# Substitutions in a minibinder against a HicA family toxin

The starting design was a helical minibinder of 91 residues that lay against its target, a HicA family toxin from a type II toxin-antitoxin system, mainly through its second helix. All structures and changes in binding described here were predicted by computation rather than measured.

Target sequence: MGKLRPLPQNKVIKILENNGFKLVRLGKHLTFKKSKDHKVLTTFVPHHKEVTVFVIQYIIKQAEKSREEFEI

Starting design: SRMLMNYVRQTRRAARALKRTGSARDRRRLEIGAEGLEIAAEFLAQEIDADEAELGRGGSEAIARRIRATRRLKRRLEAFIVYLFRFIANN

The two are predicted to dock like this:
């Protein structure tokens, strides 16, 4: 199992899109949503070139994604 | 959570660094830190929404206590975020 490290924003976006998330709002933060099993999953990506490990950990939690998809 | 509290401590250290240096680099580091906390607050709001839905489906007092605790944490975090952006504006 690898180590989480900061990732480029575009890579985080691509991982989310590959997992069925769609960008629904460009506001203060990018808002992504996915419908799953009678619920809507919502997650947020900052407007930075690089996404910190702290934010990635929240994305993993709220997107119900495995940590491995964000590891190099 | 332990992860959130560790990150809060890191932003406090970043604020002290900015006060010492006044540098654009330290300002940007603190801004990125504060924006990460805004995202954490949004995630806490989502946790509350999910727990409220579960409570409505026949939840428990444990779920209700978790909602109240998460709301208190979110309020404290939001106050700290306001403080951080005010601090950034003044340094």
């Amino acid at each position: 199992m690898g180590k989480l490290r900061p990732l480029p924003q575009n890579k985080v976006i691509k991982i989310l899109e590959n997992n069925g998330f769609k960008l629904v709002r460009l506001g203060k933060h990018l808002t992504f949503k996915k419908s799953k099993d009678h619920k809507v999953l919502t997650t947020f990506v900052p407007h930075h070139k690089e996404v910190t490990v702290f934010v990635i950990q929240y994305i993993i939690k709220q997107a119900e994604k495995s940590r491995e998809e964000f590891e190099i | 959570s332990r992860m959130l509290m560790n990150y809060v401590r890191q932003t406090r250290r970043a604020a002290r660094a900015l006060k010492r240096t006044g540098s654009a680099r330290d300002r940007r580091r603190l801004e990125i830190g504060a924006e990460g906390l805004e995202i954490a607050a949004e995630f806490l709001a989502q946790e509350i929404d999910a727990d409220e839905a579960e409570l409505g489906r026949g939840g428990s007092e444990a779920i209700a206590r978790r909602i109240r605790a998460t709301r208190r944490l979110k309020r404290r975090l939001e106050a700290f975020i306001v403080y951080l952006f005010r601090f950034i504006a003044n340094n």

Early in helix 2, binder residues R28, I32 and E35 met target loop residue H48, while binder E38 paired with target K28. Further along, binder I39, A40 and F43 covered a largely hydrophobic target surface that included F44, F54, V55 and Y58. Binder E42 and Q46 reached the target strand bearing F44, and binder E47 paired with target K61. From helix 1, M3, L4 and Y7 gathered around target F54.

## Trial 1: F43D

Binder F43 rested against target T43, F44, Y58, I59 and Q62, with a backbone hydrogen bond to Q62. When aspartate replaced it, predicted affinity increased greatly, and the variant became the current lead.

D43 lay against target Y58 and K61, formed a salt bridge with K61 and hydrogen-bonded to Q62. Binder Q46 gained a hydrogen bond to the backbone of target T42, although binder L4 and E42 lost some contact. A short acid probably suited the polar groups of this target helix better than a bulky ring did.

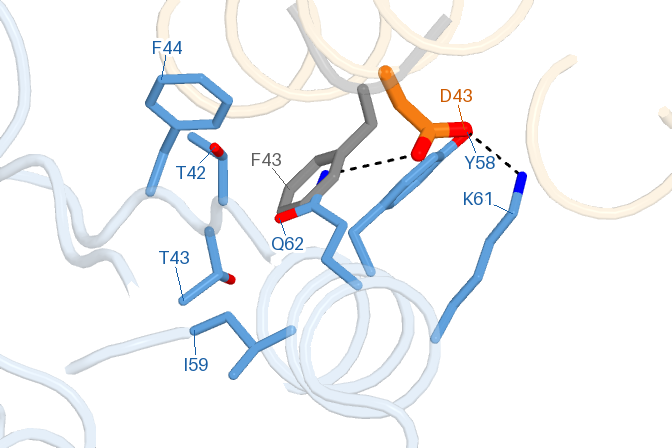
F43D, with the old side chain in gray, the new one in orange and target residues, including Y58, K61 and Q62, in blue. Only one of the repeated predictions is pictured each time, with dashes for its possible hydrogen bonds; the text follows the consensus of the predictions, so the two can differ.

## Trial 2: I39V

Valine was tried in place of binder I39, which nestled among target H29, F44, P46, V55 and Y58. The variant ranked worse and was set aside. V39 kept the other neighbors but no longer reached target F44, and binder E38 drew away from target H29. The extra carbon of isoleucine seemed to help fill this hydrophobic hollow.

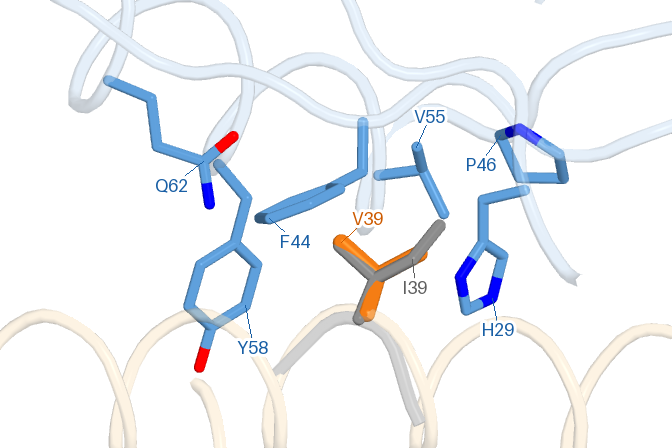
I39V among target H29, F44, P46, V55 and Y58.

## Trial 3: M3R + E38D

Binder M3 touched target F54, Q57 and Y58, while binder E38 contacted target H29 and formed a salt bridge with K28. With arginine and aspartate in their places, predicted affinity was essentially unchanged, and the current lead stayed.

R3 gave up target Y58 but hydrogen-bonded to Q57, and D38 left target H29 but kept the salt bridge. Both substitutions may have been harmless, or their effects may have canceled.

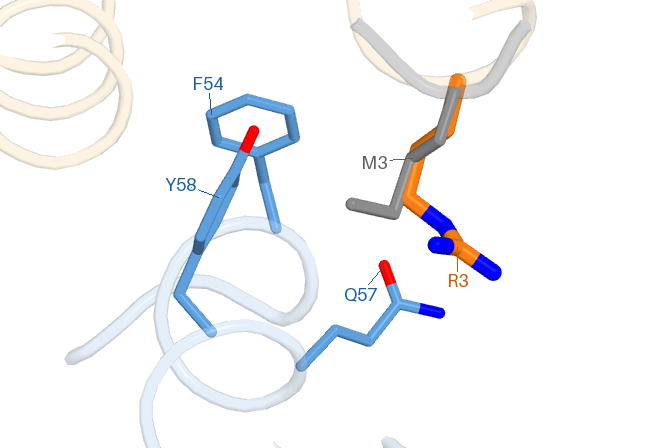
M3R beside target F54, Q57 and Y58.

## Trial 4: M3A + E42F

Alanine replaced binder M3, on target F54, Q57 and Y58, and phenylalanine replaced binder E42, on target F44. The pair ranked level with the current lead and was not kept.

A3 only grazed target F54, F42 stayed against target F44, and binder Q46 lost its hydrogen bond to the strand. Aromatic packing could have offset those losses, but neither substitution was tested alone.

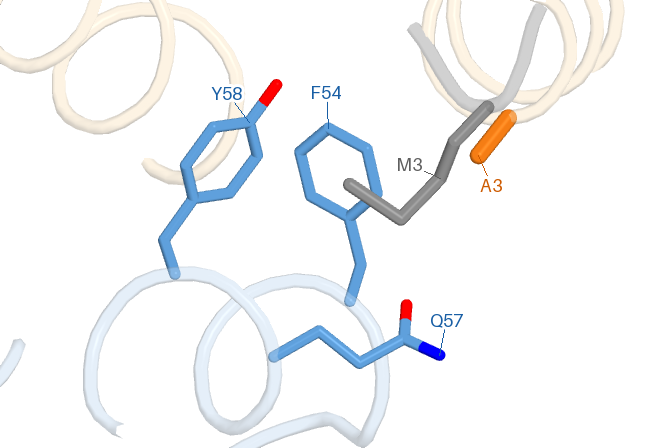
M3A beside target F54, Q57 and Y58.

## Trial 5: A40K

Binder A40, tucked against target F54 and Y58, was changed to lysine. The modelled interaction got weaker, so alanine remained.

K40 still touched both rings and even added a hydrogen bond to target Y58, while binder L4 regained target F54. The contacts therefore did not explain the decline. One possibility was the cost of confining a long, charged side chain against an aromatic surface.

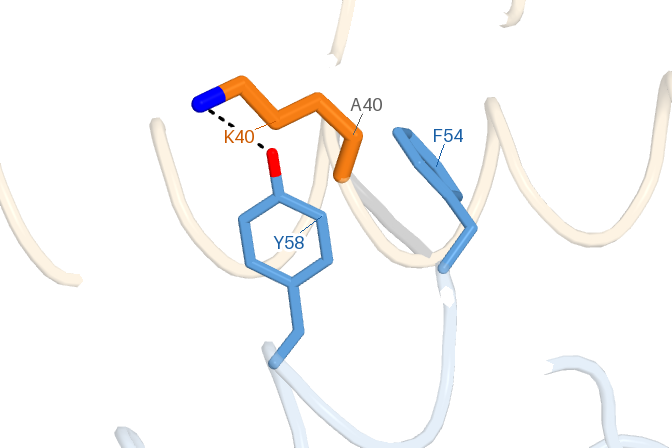
A40K next to target F54 and Y58.

## Trial 6: Q46S

Binder Q46 lay on target T42 and hydrogen-bonded to its backbone. Shortening it to serine was predicted to diminish binding sharply, and the substitution was dropped.

S46 scarcely reached target T42 and F44, and the backbone bond disappeared. Binder I32, E38 and D43 also lost some packing, despite gains at E42 and D43. Serine can form hydrogen bonds, but was probably too short to make this one.

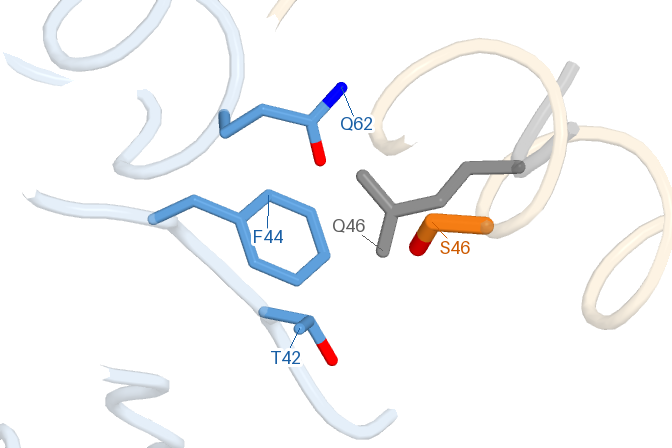
Q46S with target T42, F44 and Q62.

## Trial 7: L4M + Q46F

Methionine replaced binder L4, which only brushed target F54 and Y58, and phenylalanine replaced binder Q46, the partner of the target T42 backbone. This variant was predicted to bind far worse and was discarded.

M4 remained peripheral. F46 touched target T42, but its ring could not supply the hydrogen bond. Taken with the serine result, this suggested that position 46 needed polarity as well as reach, although L4M could have contributed.

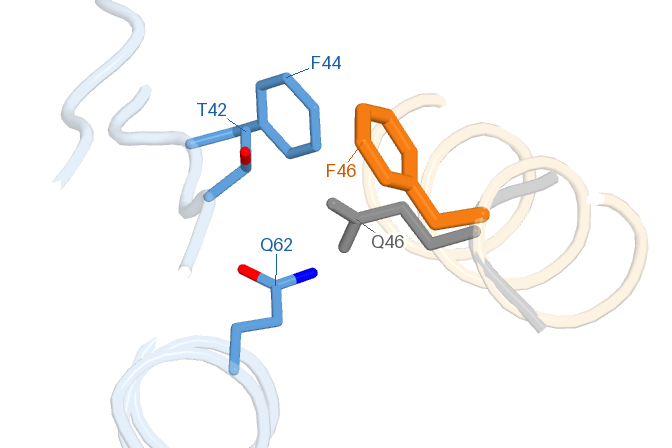
Q46F with target T42, F44 and Q62.

## Trial 8: D43Q + Q46N

Binder D43, which engaged target Y58, K61 and Q62, became glutamine, and binder Q46, bonded to target T42, became asparagine. Predicted affinity decreased steeply, leaving the current lead in place.

Q43 preserved the hydrogen bond to target Q62 but had no charge with which to pair with K61. N46, one methylene shorter than glutamine, lost the bond to the target backbone. Either loss, or both, could have caused the fall.

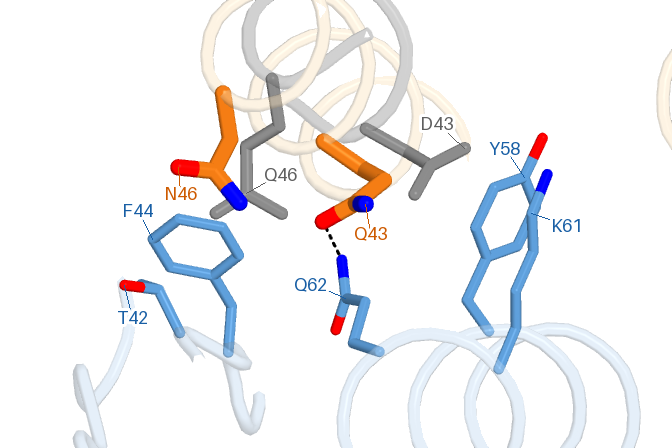
D43Q + Q46N with target T42, F44, Y58, K61 and Q62.

## Trial 9: I39V + E47F

Valine again replaced binder I39 in its hydrophobic hollow, now with phenylalanine in place of binder E47, the salt-bridge partner of target K61. The combination ranked far worse and was not carried forward.

The binder shifted on the target. F47 settled against target F44, V55 and Y58, former neighbors of binder I39, while V39 had no lasting contact. Because I39V alone had cost less, E47F probably added to the damage by removing a charge pair and competing for the hydrophobic patch.

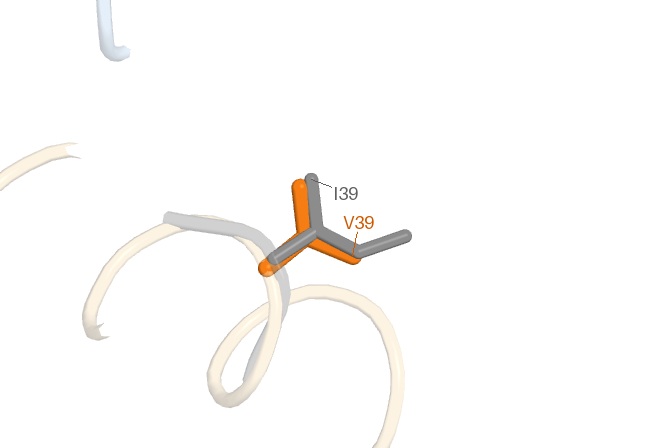
I39V, with the old binder laid onto the new pose and no target residue near enough to be drawn.

## Trial 10: E38W

Binder E38 lay along target K28 and H29, pairing its charge with the lysine. Tryptophan there made the modelled interaction weaker, and glutamate was retained. W38 touched the same loop residues but formed no salt bridge, which suggested that added bulk could not stand in for the negative charge.

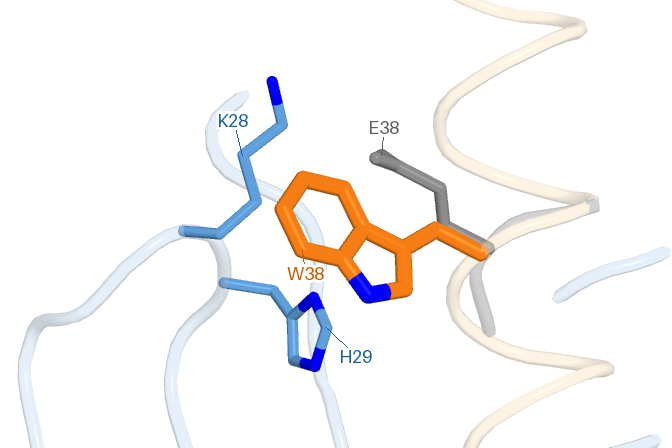
E38W beside target K28 and H29.

## Trial 11: R28Y

In the current lead, binder R28 made only glancing contact with target H48. Exchanging it for tyrosine left predicted binding about where it was, and arginine stayed. Y28 was similarly marginal, as might be expected of a tolerant position at the rim of the interface.

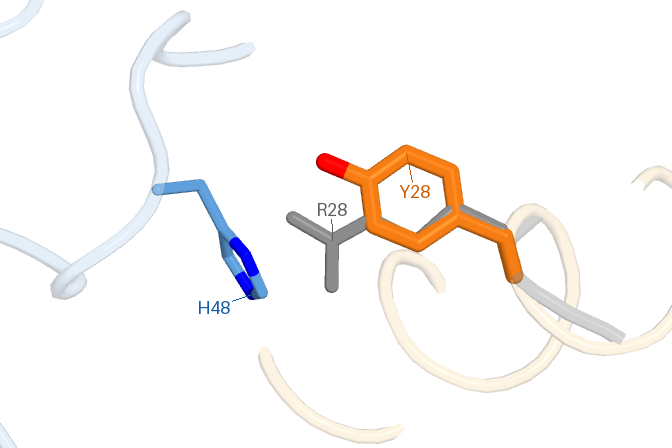
R28Y near target H48.

## Trial 12: E35D + F85R

Binder E35, which lay against target H48 and hydrogen-bonded to it, became aspartate. Binder F85, on helix 3 with no consistent target contact, became arginine. Together they were predicted to boost binding greatly, and both entered the current lead.

D35 kept the same interactions with target H48, R85 made no stable contact, and binder E38 slipped off target H29. These contacts did not account for the gain. A shorter acid might have held the histidine with less loss of flexibility, or R85 might have acted through the binder's own fold, but the effects were not separated.

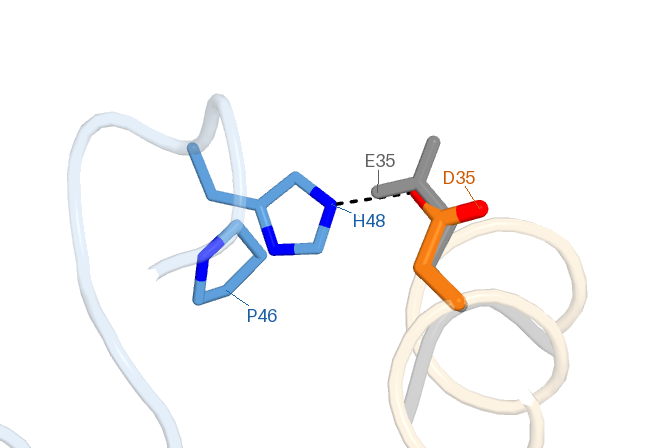
E35D near target P46 and H48.

## Trial 13: L4K + E38D

Lysine replaced binder L4, at the fringe of target F54 and Y58, and aspartate replaced binder E38, opposite target K28. The modelled interaction was about as strong as before, and neither substitution was adopted.

K4 hydrogen-bonded to target Y58, while D38 kept the salt bridge and touched target H29. As in trial 3, the shorter acid appeared adequate at position 38.

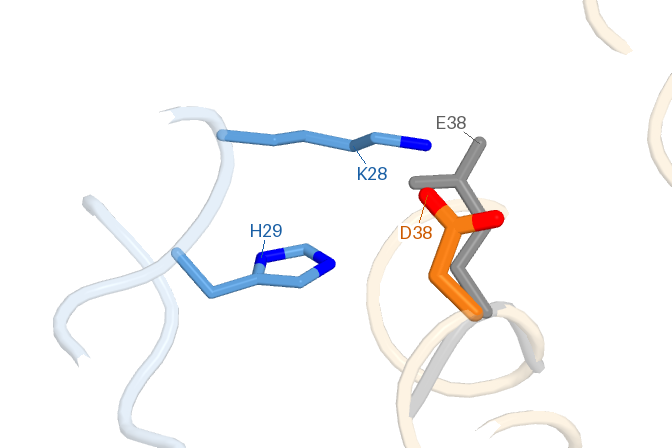
E38D beside target K28 and H29.

## Trial 14: E38Q + E47F

Binder E38 and E47 formed salt bridges with target K28 and K61, respectively. With glutamine and phenylalanine in their places, the design was predicted to bind much worse, and the current lead stood.

The binder took up a different pose, in which Q38 had no regular partner and F47 again lay on target F44, V55 and Y58. The resemblance to trial 9 suggested that a ring at position 47 drew the helix out of place, though neutralizing E38 may also have mattered.

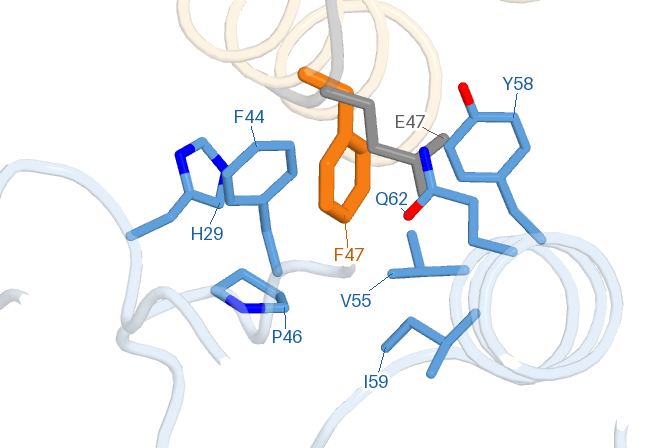
E47F with target residues including F44, V55 and Y58, the old binder laid onto the new pose.

## Trial 15: A40L + D43E

Binder A40, against target F54 and Y58, was enlarged to leucine, and binder D43, against target Y58, K61 and Q62, was lengthened to glutamate. A large decrease in predicted affinity followed, and the pair was rejected.

L40 kept its aromatic neighbors. E43 merely rested on target Q62, without the salt bridge or hydrogen bond, and binder Q46 lost its bond to the target backbone. The longer acid may have fitted poorly, or leucine may have nudged the helix away from these partners.

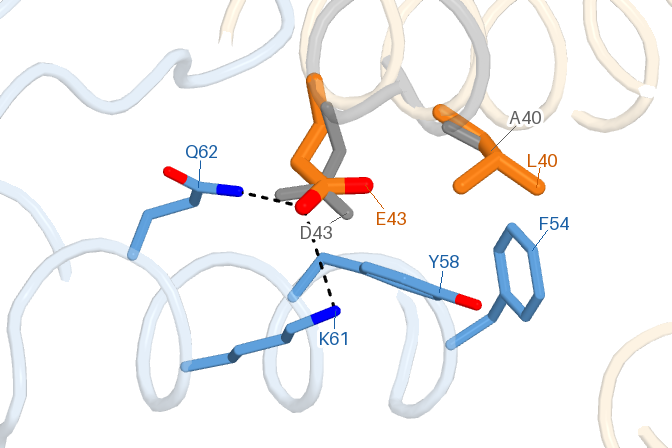
A40L + D43E with target F54, Y58, K61 and Q62.

## Trial 16: G33M + E42L

Binder G33, which had no persistent target contact, became methionine, and binder E42, on target F44, became leucine. Predicted affinity increased, and this variant took over as the current lead.

L42 lay on target F44, while M33 stayed clear of the interface. Target H29 gained packing from binder D35 and a hydrogen bond from binder E38. Leucine plausibly suited the aromatic neighbor better than an acid, and replacing glycine may have steadied helix 2, so neither could be credited alone.

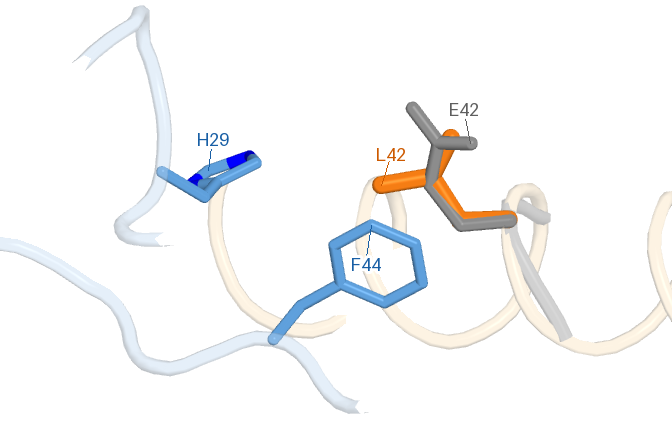
E42L near target H29 and F44.

## Trial 17: E47D + R85H

Aspartate replaced binder E47, paired with target K61, and histidine replaced binder R85, which now sat near the like charge of target K28. The ranking hardly moved, so the current lead was kept.

D47 maintained the salt bridge, and H85 only skimmed target K28. Either acid seemed workable at position 47, and easing the possible repulsion brought no evident net benefit.

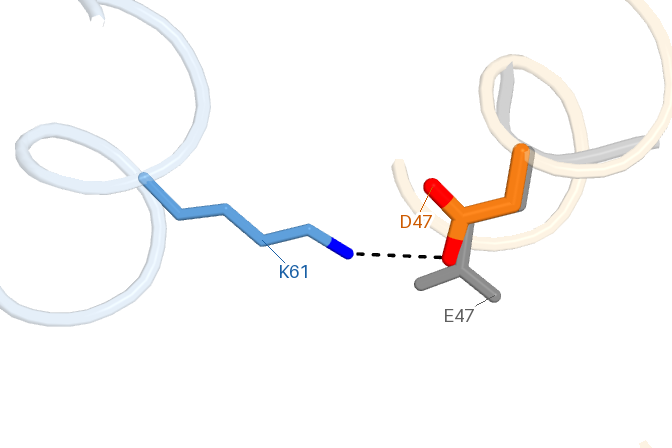
E47D beside target K61.

## Trial 18: M3I + G36W

Binder M3, on target F54, Q57 and Y58, became isoleucine, and binder G36, in faint contact with target F54 and V55, became tryptophan. The variant ranked far worse and was set aside.

The binder could not be placed reliably, so no new contacts could be read. Since variants with arginine or alanine at position 3 had held their rank, the likelier cause was tryptophan crowding a spot where helix 2 passed close to the target.

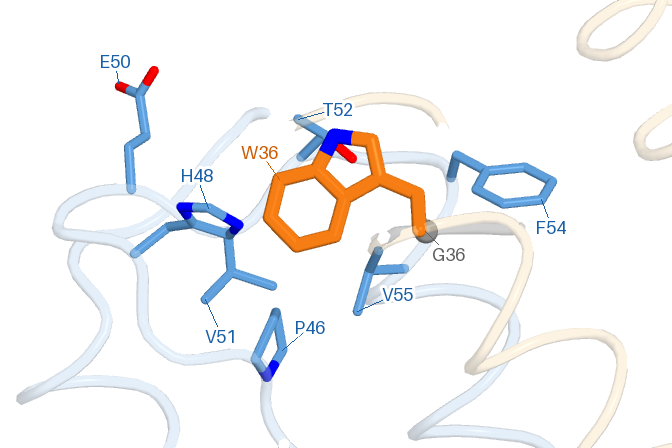
G36W with target residues including P46, H48, F54 and V55.

## The final design: G33M + E35D + E42L + F43D + F85R

The best design overall came from trial 16. It was predicted to bind far better than the start, and its interface was modelled with confidence.

Final design: SRMLMNYVRQTRRAARALKRTGSARDRRRLEIMADGLEIAALDLAQEIDADEAELGRGGSEAIARRIRATRRLKRRLEAFIVYLRRFIANN

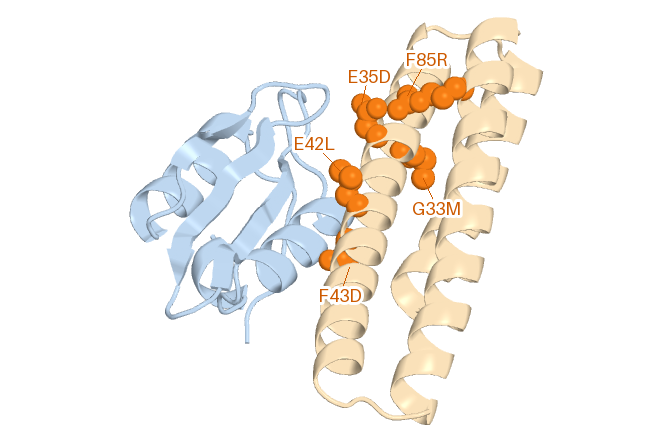
The final complex, with the target in pale blue, the binder in pale orange and side chains that differ from the start as orange spheres.

## What this target wants from a binder

The predictions favored a helix with a hydrophobic center and well-placed polar groups on either side. At the center, binder position 39 did better with isoleucine than valine, and position 40 with alanine than lysine. Leucine at 42, against target F44, belonged to a favorable pair with methionine at 33.

The clearest polar preferences were aspartate at binder position 43, facing target K61 and Q62, and glutamine at 46, reaching the backbone of target T42. Acids at binder positions 38 and 47 complemented target K28 and K61, and either length appeared acceptable. Aspartate at 35, against target H48, was favored together with arginine at 85. Binder positions 3, 4 and 28 seemed more forgiving.

The predictions argued against shortening binder Q46 or removing the acids that faced the target's lysines. They also disfavored an aromatic ring at binder position 38 or 43 and, on the evidence of paired substitutions, at 36 or 47.